Client: The target is a DUF1476 domain-containing protein from an unclassified Bradyrhizobium, possibly just one domain, and the binder is a nanobody.

Target: MTTFDKREEAFEKKFALEADLKFKAEARGNRLFALWAAEQLGLTGDAAVAYAKEQLAAVFAEGGETAVIRKITGDFAAKGLNFTPDNIRIRWREFFAEALAQLKTGG

Starting design: QVQLQESGGGLVEAGGSLRLSCLGSGLTISEFVVGWFRQAPGKEREFVASISANGGTTNYADSVKGRFTISRDNAKNTVYLQMSSLKPEDTAVYYCAGLNFGEELVWGQGTQVTVSS

The predicted pose of the binder on its target:
Amino acid sequence: MTTFDKREEAFEKKFALEADLKFKAEARGNRLFALWAAEQLGLTGDAAVAYAKEQLAAVFAEGGETAVIRKITGDFAAKGLNFTPDNIRIRWREFFAEALAQLKTGG
Amino acid sequence: QVQLQESGGGLVEAGGSLRLSCLGSGLTISEFVVGWFRQAPGKEREFVASISANGGTTNYADSVKGRFTISRDNAKNTVYLQMSSLKPEDTAVYYCAGLNFGEELVWGQGTQVTVSS
């Protein structure tokens, strides 16, 4: 076990203190990710927001990350965009990490 | 005050049906993703179903697929859970929760569903 692993474990413990905080972190990460996805699909304004709002339903569901990634992968494929599920998963994780960082600073 | 309030719970025989309602008060439910959760005695709260703000996306737990249907009537500021083919295993307190794009999270107080064999 590395020093990084110990810090990651302590960080996860702190965020597991409240179920509400977990849902909020997942919601913010999902929001950032879904707005990015909408941009890739060429959606703007209200259409982008509507698209992103639709992805929010996955936050409540068990396995919601996998479902959102599958949904976005399909939407990208239908638009002719050349993203793999792994590329999309990496993006999701980046946005989730950003959301966690923001909530840690009270933002 | 911003609230969600469940109703429609009760005692029903196995194989029966109930419709639960989740009424928004002080909030516009059409801005919210709504989920139904349940908690049986001695167990953790588990996901049942969810519906997107515009109703275009629904999700169900495997244990309820084909038996439960989530729907919304935004004019009545209400989300429903239609439960059919009920089993004793469905016995629990059922909660609705709402989450909007601004990351506001609201929980209801719960309604008891008891399915007798």

How does the nanobody sit?

Consultant: It lies against a helical surface, with target Phe60 surrounded by binder Val33, Phe37, Phe47, Ser50, Ala97, Leu99 and Leu105. From CDR3, Phe101 reaches toward target Val49 and Lys53, while Glu103 forms salt bridges with target Arg28 and Arg31. Numbering is sequential along each chain, with no antibody scheme. All structures and outcomes here are computed rather than measured.

Client: What happens when the binder gets p.Ser52Met, p.Asn54Leu and p.Leu99Arg?

Consultant: A large predicted loss, with no reliable pose. In CDR3, Leu99 lies against target Ala27, Leu56, Val59 and Phe60, a greasy patch that probably disfavors a charge. The CDR2 residues have little contact to lose, but may contribute.

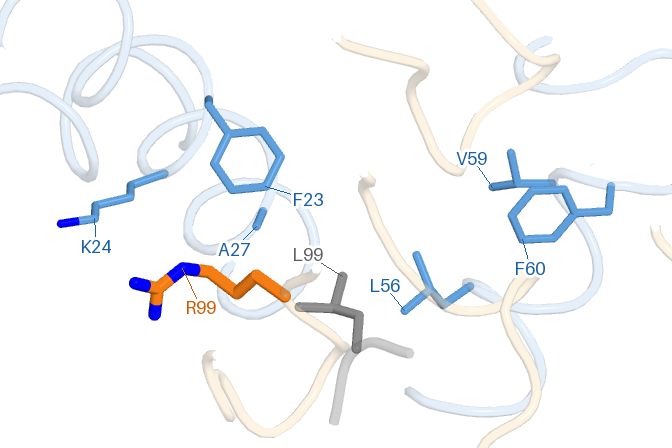
The p.Leu99Arg substitution near target Ala27, Leu56, Val59 and Phe60, with the old side chain gray, the new one orange and target residues blue. Throughout, dashed lines are the polar contacts of just the one model drawn; the description keeps to bonds found in a majority of the models.

Client: And p.Val33Thr, p.Gly35Glu and p.Gly56Ser?

Consultant: The variant comes out far behind in the prediction, without a settled placement. In CDR1, Val33 meets target Leu56, Ala57 and Phe60, and Gly35 grazes Phe60, so both substitutions bring polarity to a nonpolar surface. CDR2's Gly56 has no lasting contact.

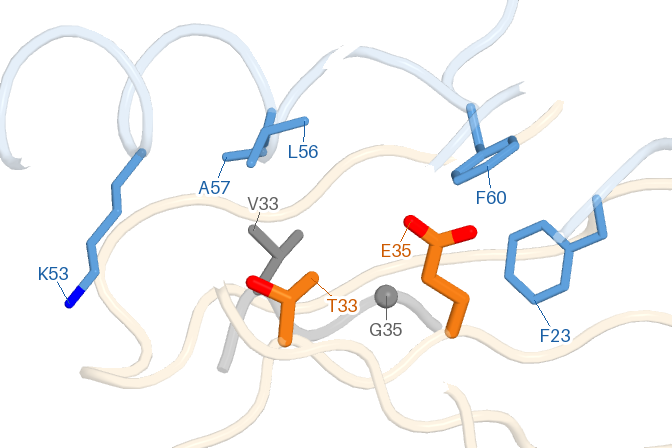
The p.Val33Thr and p.Gly35Glu substitutions near target Leu56, Ala57 and Phe60.

Client: What about p.Asn100Tyr alone?

Consultant: It is predicted to be severely damaging, leaving the docking uncertain. Binder Asn100 only brushes target Leu56, so contacts don't explain this. It may help shape CDR3.

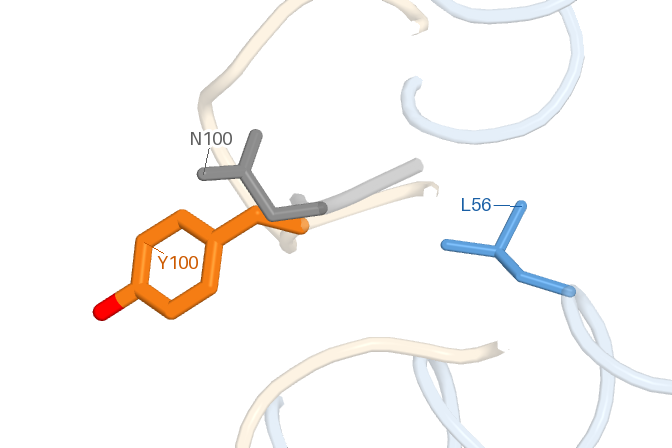
The p.Asn100Tyr substitution beside target Leu56.

Client: How does p.Glu103His fare?

Consultant: Another large predicted loss, with no dependable complex. Binder Glu103 offers a negative charge to target Arg28 and Arg31. Histidine cannot supply that, which suggests the salt bridges are an anchor.

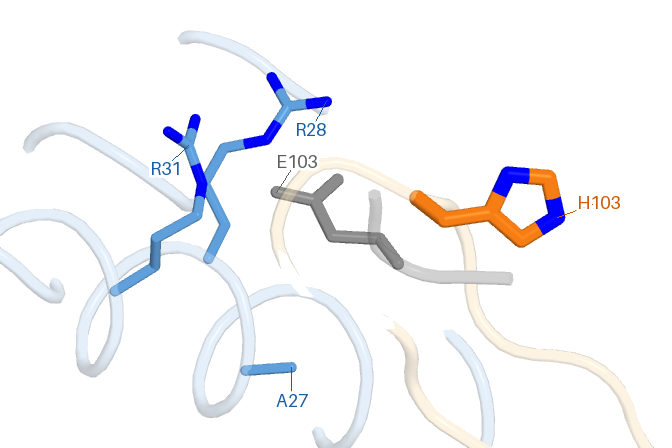
The p.Glu103His substitution near target Arg28 and Arg31.

Client: Take p.Leu99Phe with p.Phe101Asn.

Consultant: They come out far behind in the prediction, with no convincing pose. Binder Phe101 rests against target Arg31, Leu35, Val49, Ala52 and Lys53, a surface that small, polar asparagine would cover poorly. A ring at binder position 99 might also crowd target Phe60.

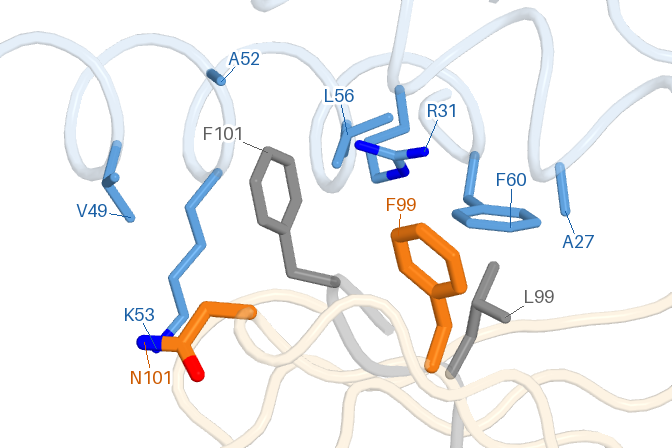
The p.Phe101Asn and p.Leu99Phe substitutions near target Arg31, Val49, Leu56 and Phe60.

Client: And p.Leu99Gly with p.Phe101Met?

Consultant: The pair is predicted to be very damaging, and the placement is unresolved. Glycine removes the side chain lying on target Phe60, while methionine swaps a flat ring for a flexible chain. Either could be responsible.

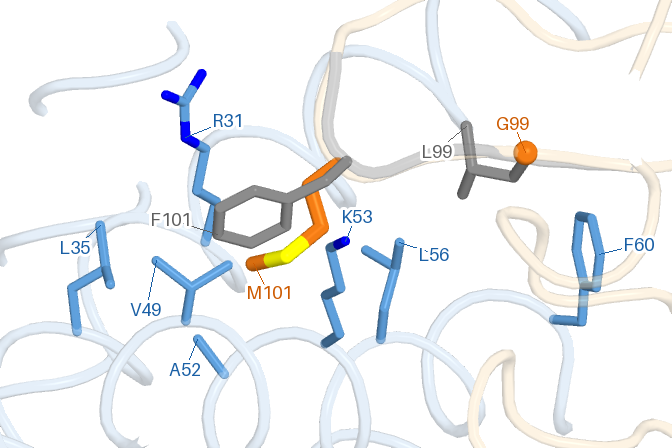
The p.Phe101Met and p.Leu99Gly substitutions, laid onto the earlier design's pose, near target Val49, Leu56 and Phe60.

Client: What does p.Phe101Tyr do?

Consultant: It gives a predicted gain and becomes the baseline. The ring keeps target Arg31, Val49, Ala52 and Lys53, though it leaves Leu35. A hydroxyl may suit this partly polar site, but no new contact accounts for the gain.

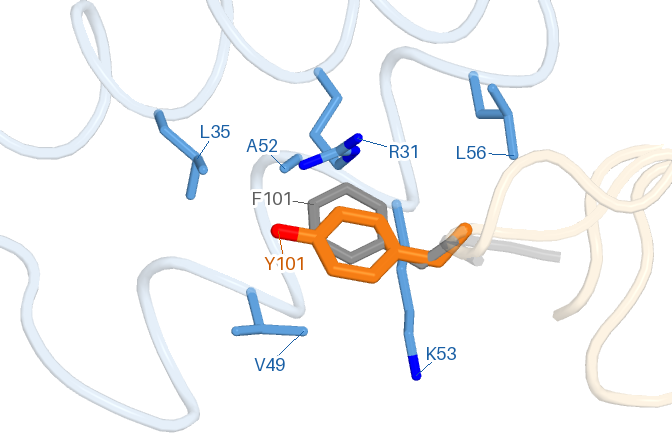
The p.Phe101Tyr substitution among target Arg31, Leu35, Val49, Ala52 and Lys53.

Client: And p.Val34Met?

Consultant: It is predicted to be tolerated, with little change, so the baseline keeps valine. Either CDR1 side chain only skims target Phe60.

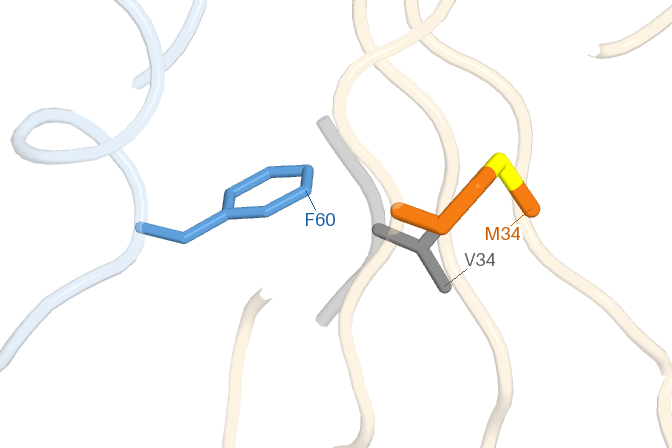
The p.Val34Met substitution near target Phe60.

Client: How about p.Ser50Leu with p.Asn100Ile?

Consultant: That is a large predicted loss, with no trustworthy pose. CDR2's Ser50 sits against target Phe60, where leucine may not fit. The variant also gives up binder Asn100, already sensitive to replacement.

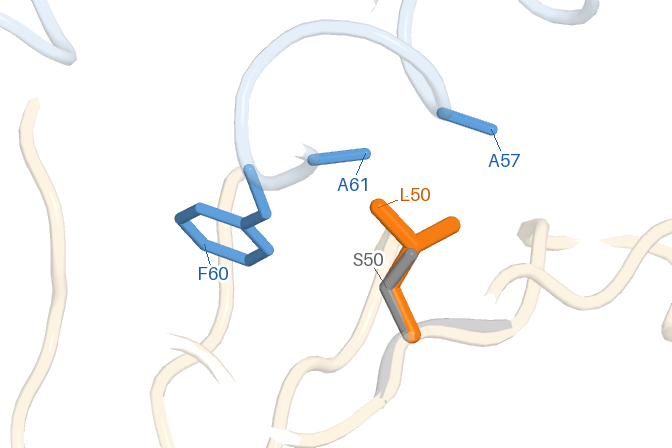
The p.Ser50Leu substitution, laid onto the earlier design's pose, near target Ala57, Phe60 and Ala61.

Client: What of p.Val33Glu, p.Ser52Ile and p.Gly98Ser?

Consultant: The prediction puts them far behind, without a clear docking. Glutamate would bring a charge against target Leu56, Ala57 and Phe60, a plausible cause. The others add bulk where binder Ser52 grazes target Ala57 and binder Gly98 grazes target Phe60.

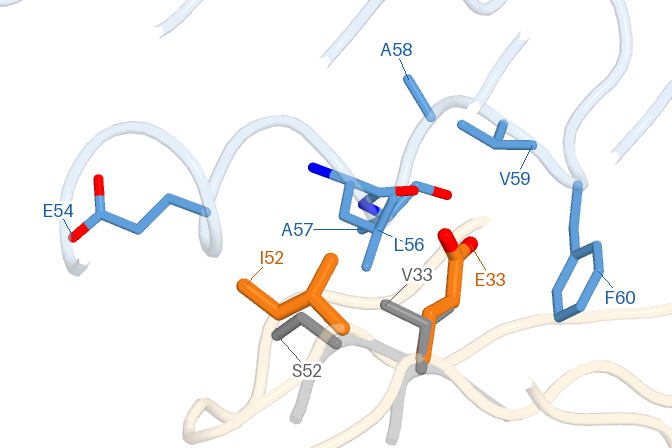
The p.Val33Glu and p.Ser52Ile substitutions, laid onto the earlier design's pose, near target Leu56, Ala57 and Phe60.

Client: And p.Val33Ala together with p.Val34Met?

Consultant: This is predicted to be advantageous, and both enter the baseline. Binder Ala33 keeps target Leu56 and Ala57 but releases Phe60, and binder Leu99 leaves target Leu56. Meanwhile binder Glu31 gains a salt bridge to target Lys53, and binder Ser50 meets target Ala57, hydrogen-bonding to its backbone. Since Met34 alone is neutral, the smaller Ala33 probably lets the loops settle differently, perhaps with methionine's help.

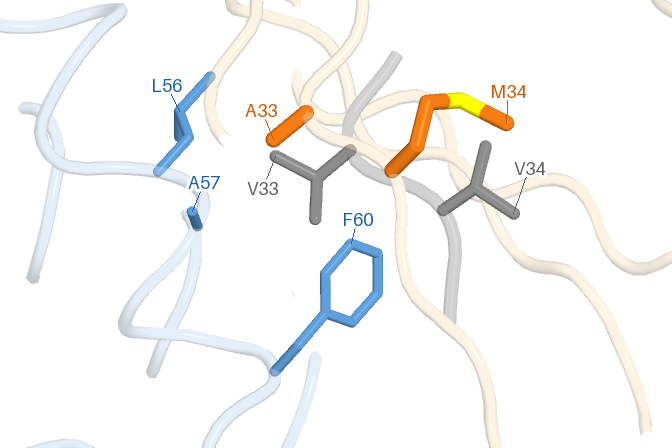
The p.Val33Ala and p.Val34Met substitutions near target Leu56, Ala57 and Phe60.

Client: What comes of p.Asn54Ser, p.Asn59Leu and p.Gly102Asp?

Consultant: They come out ahead in the prediction, and all are carried forward. In CDR2, previously idle position 54 now hydrogen-bonds to target Glu54, as does binder Thr57. Binder Leu59 covers target Ala57, Ala58 and Ala61, where asparagine reached only Ala61. CDR3's Asp102 just brushes target Arg31. The credit cannot be divided.

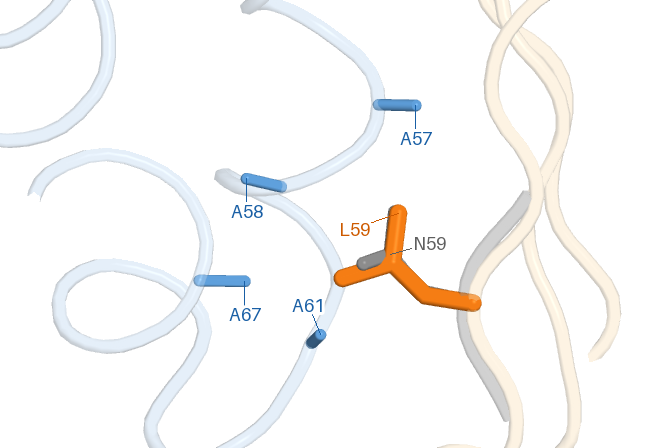
The p.Asn59Leu substitution near target Ala57, Ala58 and Ala61.

Client: And p.Asn100Leu with p.Tyr101Phe?

Consultant: A large predicted loss, leaving no credible pose. Binder Tyr101 by now also has a backbone hydrogen bond to target Arg31, which needs no hydroxyl. Since phenylalanine docks in the starting design, losing Asn100 is the likelier cause, though it isn't isolated.

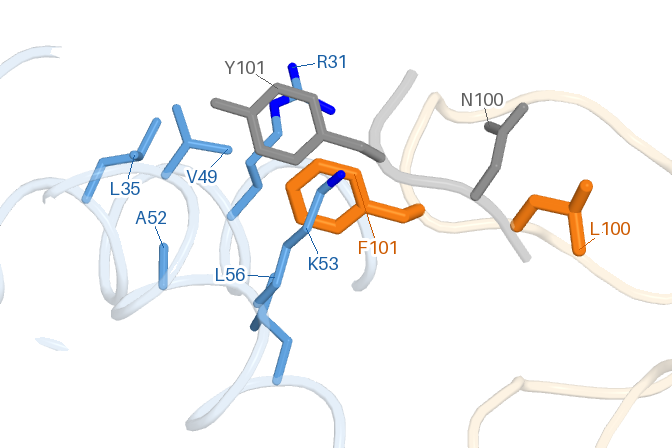
The p.Tyr101Phe and p.Asn100Leu substitutions near target Arg31, Val49, Lys53 and Leu56.

Client: What about p.Leu59Glu?

Consultant: It comes out behind in the prediction. Glutamate keeps target Ala61 but loses Ala57 and Ala58, and binder Ser52 no longer rests on target Glu54. These alanines seem to prefer a nonpolar partner.

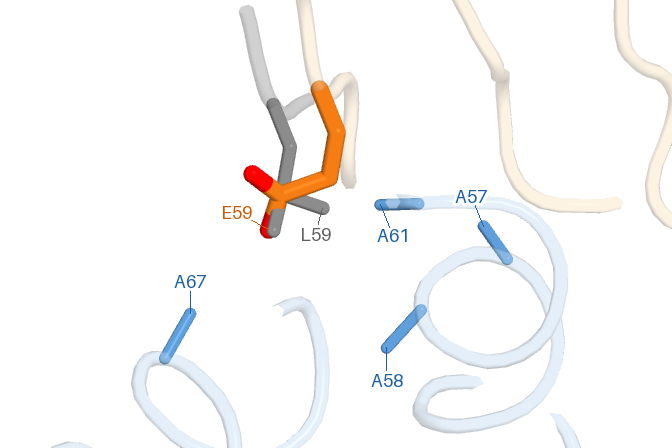
The p.Leu59Glu substitution near target Ala57, Ala58 and Ala61.

Client: Suppose we apply p.Ala33Val and p.Met34Val.

Consultant: The reversion is a predicted loss. Binder Val33 regains target Phe60 and binder Leu99 regains target Leu56, among other additions. However, binder Ser50 and Leu59 slip off target Ala57, and binder Ser52 off target Glu54. Valine may hold CDR2 slightly away.

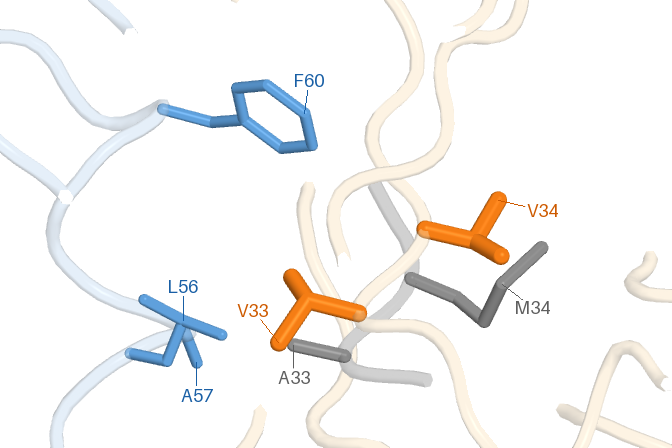
The p.Ala33Val and p.Met34Val substitutions near target Leu56, Ala57 and Phe60.

Client: How do p.Ser54Thr and p.Leu99Glu fare?

Consultant: They are predicted to be severely damaging, with no settled complex. Threonine retains a hydroxyl that could serve target Glu54, so suspicion falls on the charge replacing leucine against target Ala27, Val59 and Phe60.

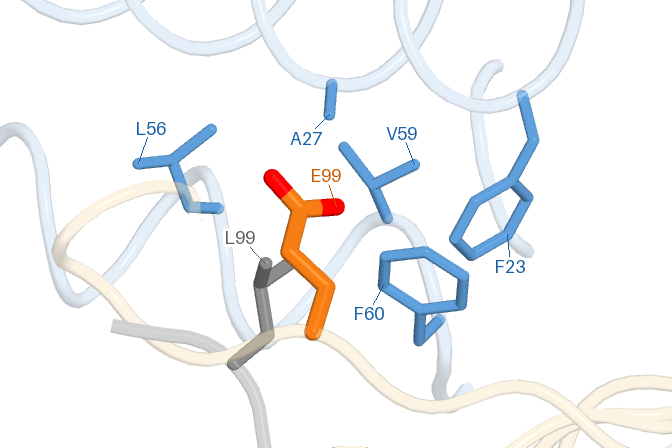
The p.Leu99Glu substitution near target Ala27, Val59 and Phe60.

Client: And p.Ala33Ser with p.Ser50Ile?

Consultant: They come out far behind in the prediction, although a pose remains. Binder Ser33 loses target Leu56. Binder Ile50 still meets target Ala57 and Phe60, but has no hydroxyl for the Ala57 backbone. Binder Ser52, Thr57 and Leu59 also shed packing, suggesting a displaced CDR2.

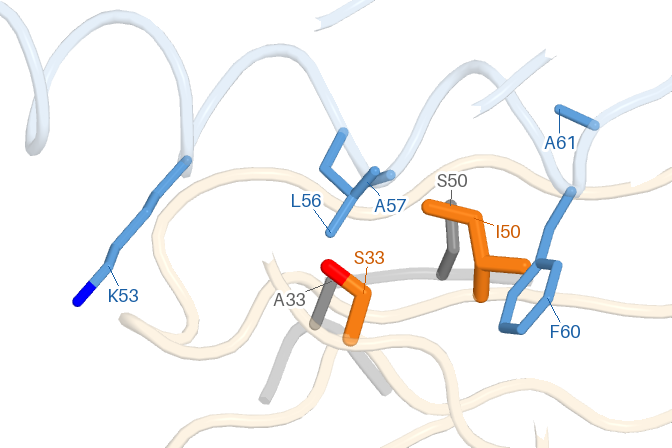
The p.Ala33Ser and p.Ser50Ile substitutions near target Leu56, Ala57 and Phe60.

Client: What about p.Ser54Leu, p.Asp102Asn and p.Leu105Ile?

Consultant: The set gives a predicted loss. Binder Leu54 lies against target Glu54 with a backbone hydrogen bond, but binder Thr57 loses its hold on that glutamate, possibly the main cost. Binder Asn102 drifts from target Arg31, while binder Ile105 keeps leucine's contact with target Phe23.

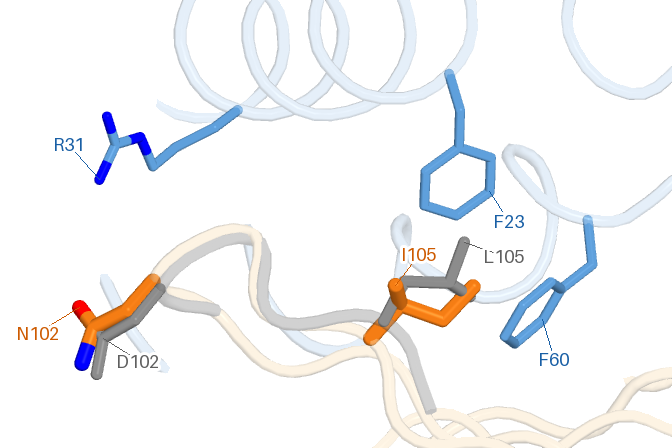
The p.Leu105Ile and p.Asp102Asn substitutions near target Phe23 and Arg31.

Client: And p.Met34Trp?

Consultant: It is predicted to be damaging. Tryptophan still only skims target Phe60, yet binder Thr57 loses packing on target Glu54 and binder Leu59 leaves target Ala57. The bulk may disturb the loops indirectly.

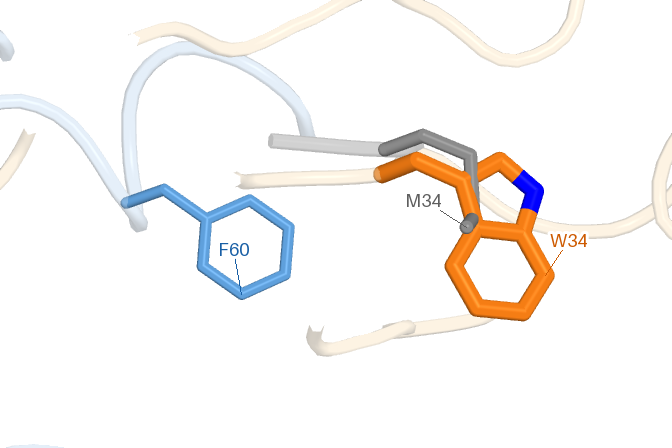
The p.Met34Trp substitution near target Phe60.

Client: Which design is best overall?

Consultant: The baseline carrying p.Val33Ala, p.Val34Met, p.Asn54Ser, p.Asn59Leu, p.Phe101Tyr and p.Gly102Asp. It comes out far ahead of the start in the prediction, with a confidently modelled interface.

Final design: QVQLQESGGGLVEAGGSLRLSCLGSGLTISEFAMGWFRQAPGKEREFVASISASGGTTLYADSVKGRFTISRDNAKNTVYLQMSSLKPEDTAVYYCAGLNYDEELVWGQGTQVTVSS

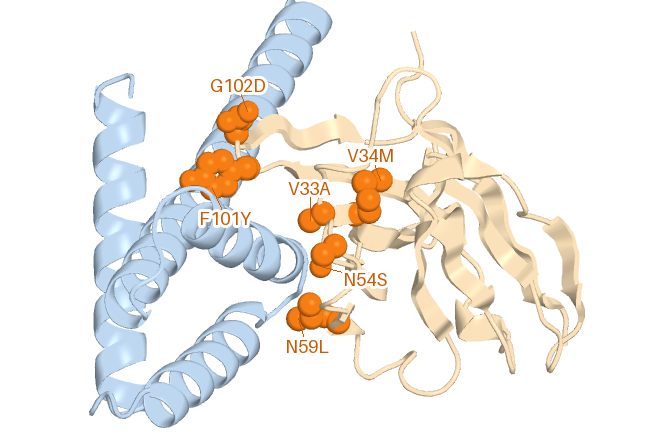
The whole final complex, with the target pale blue, the binder pale orange and side chains that differ from the start as orange spheres.

Client: So what does this target want from a binder?

Consultant: The predictions favor a nonpolar cradle for target Phe60, built from binder Phe37, Phe47, Ala97 and Leu99, with binder Leu105 on target Phe23. They favor tyrosine at binder position 101, acidic Glu103 facing target Arg28 and Arg31, and binder Glu31 facing target Lys53. In CDR1 they prefer small Ala33 alongside Met34. In CDR2 they favor Leu59 over the target's alanines, Ser50 at the backbone of target Ala57, and small hydroxyl side chains at 52, 54 and 57 around target Glu54.

They argue against losing binder Glu103, replacing Asn100 with a bulky hydrophobe, or placing glutamate at 59 or tryptophan at 34. Charge at binder positions 33, 35 or 99 and bulk at 50 also look unfavorable, though that evidence comes only from combined substitutions.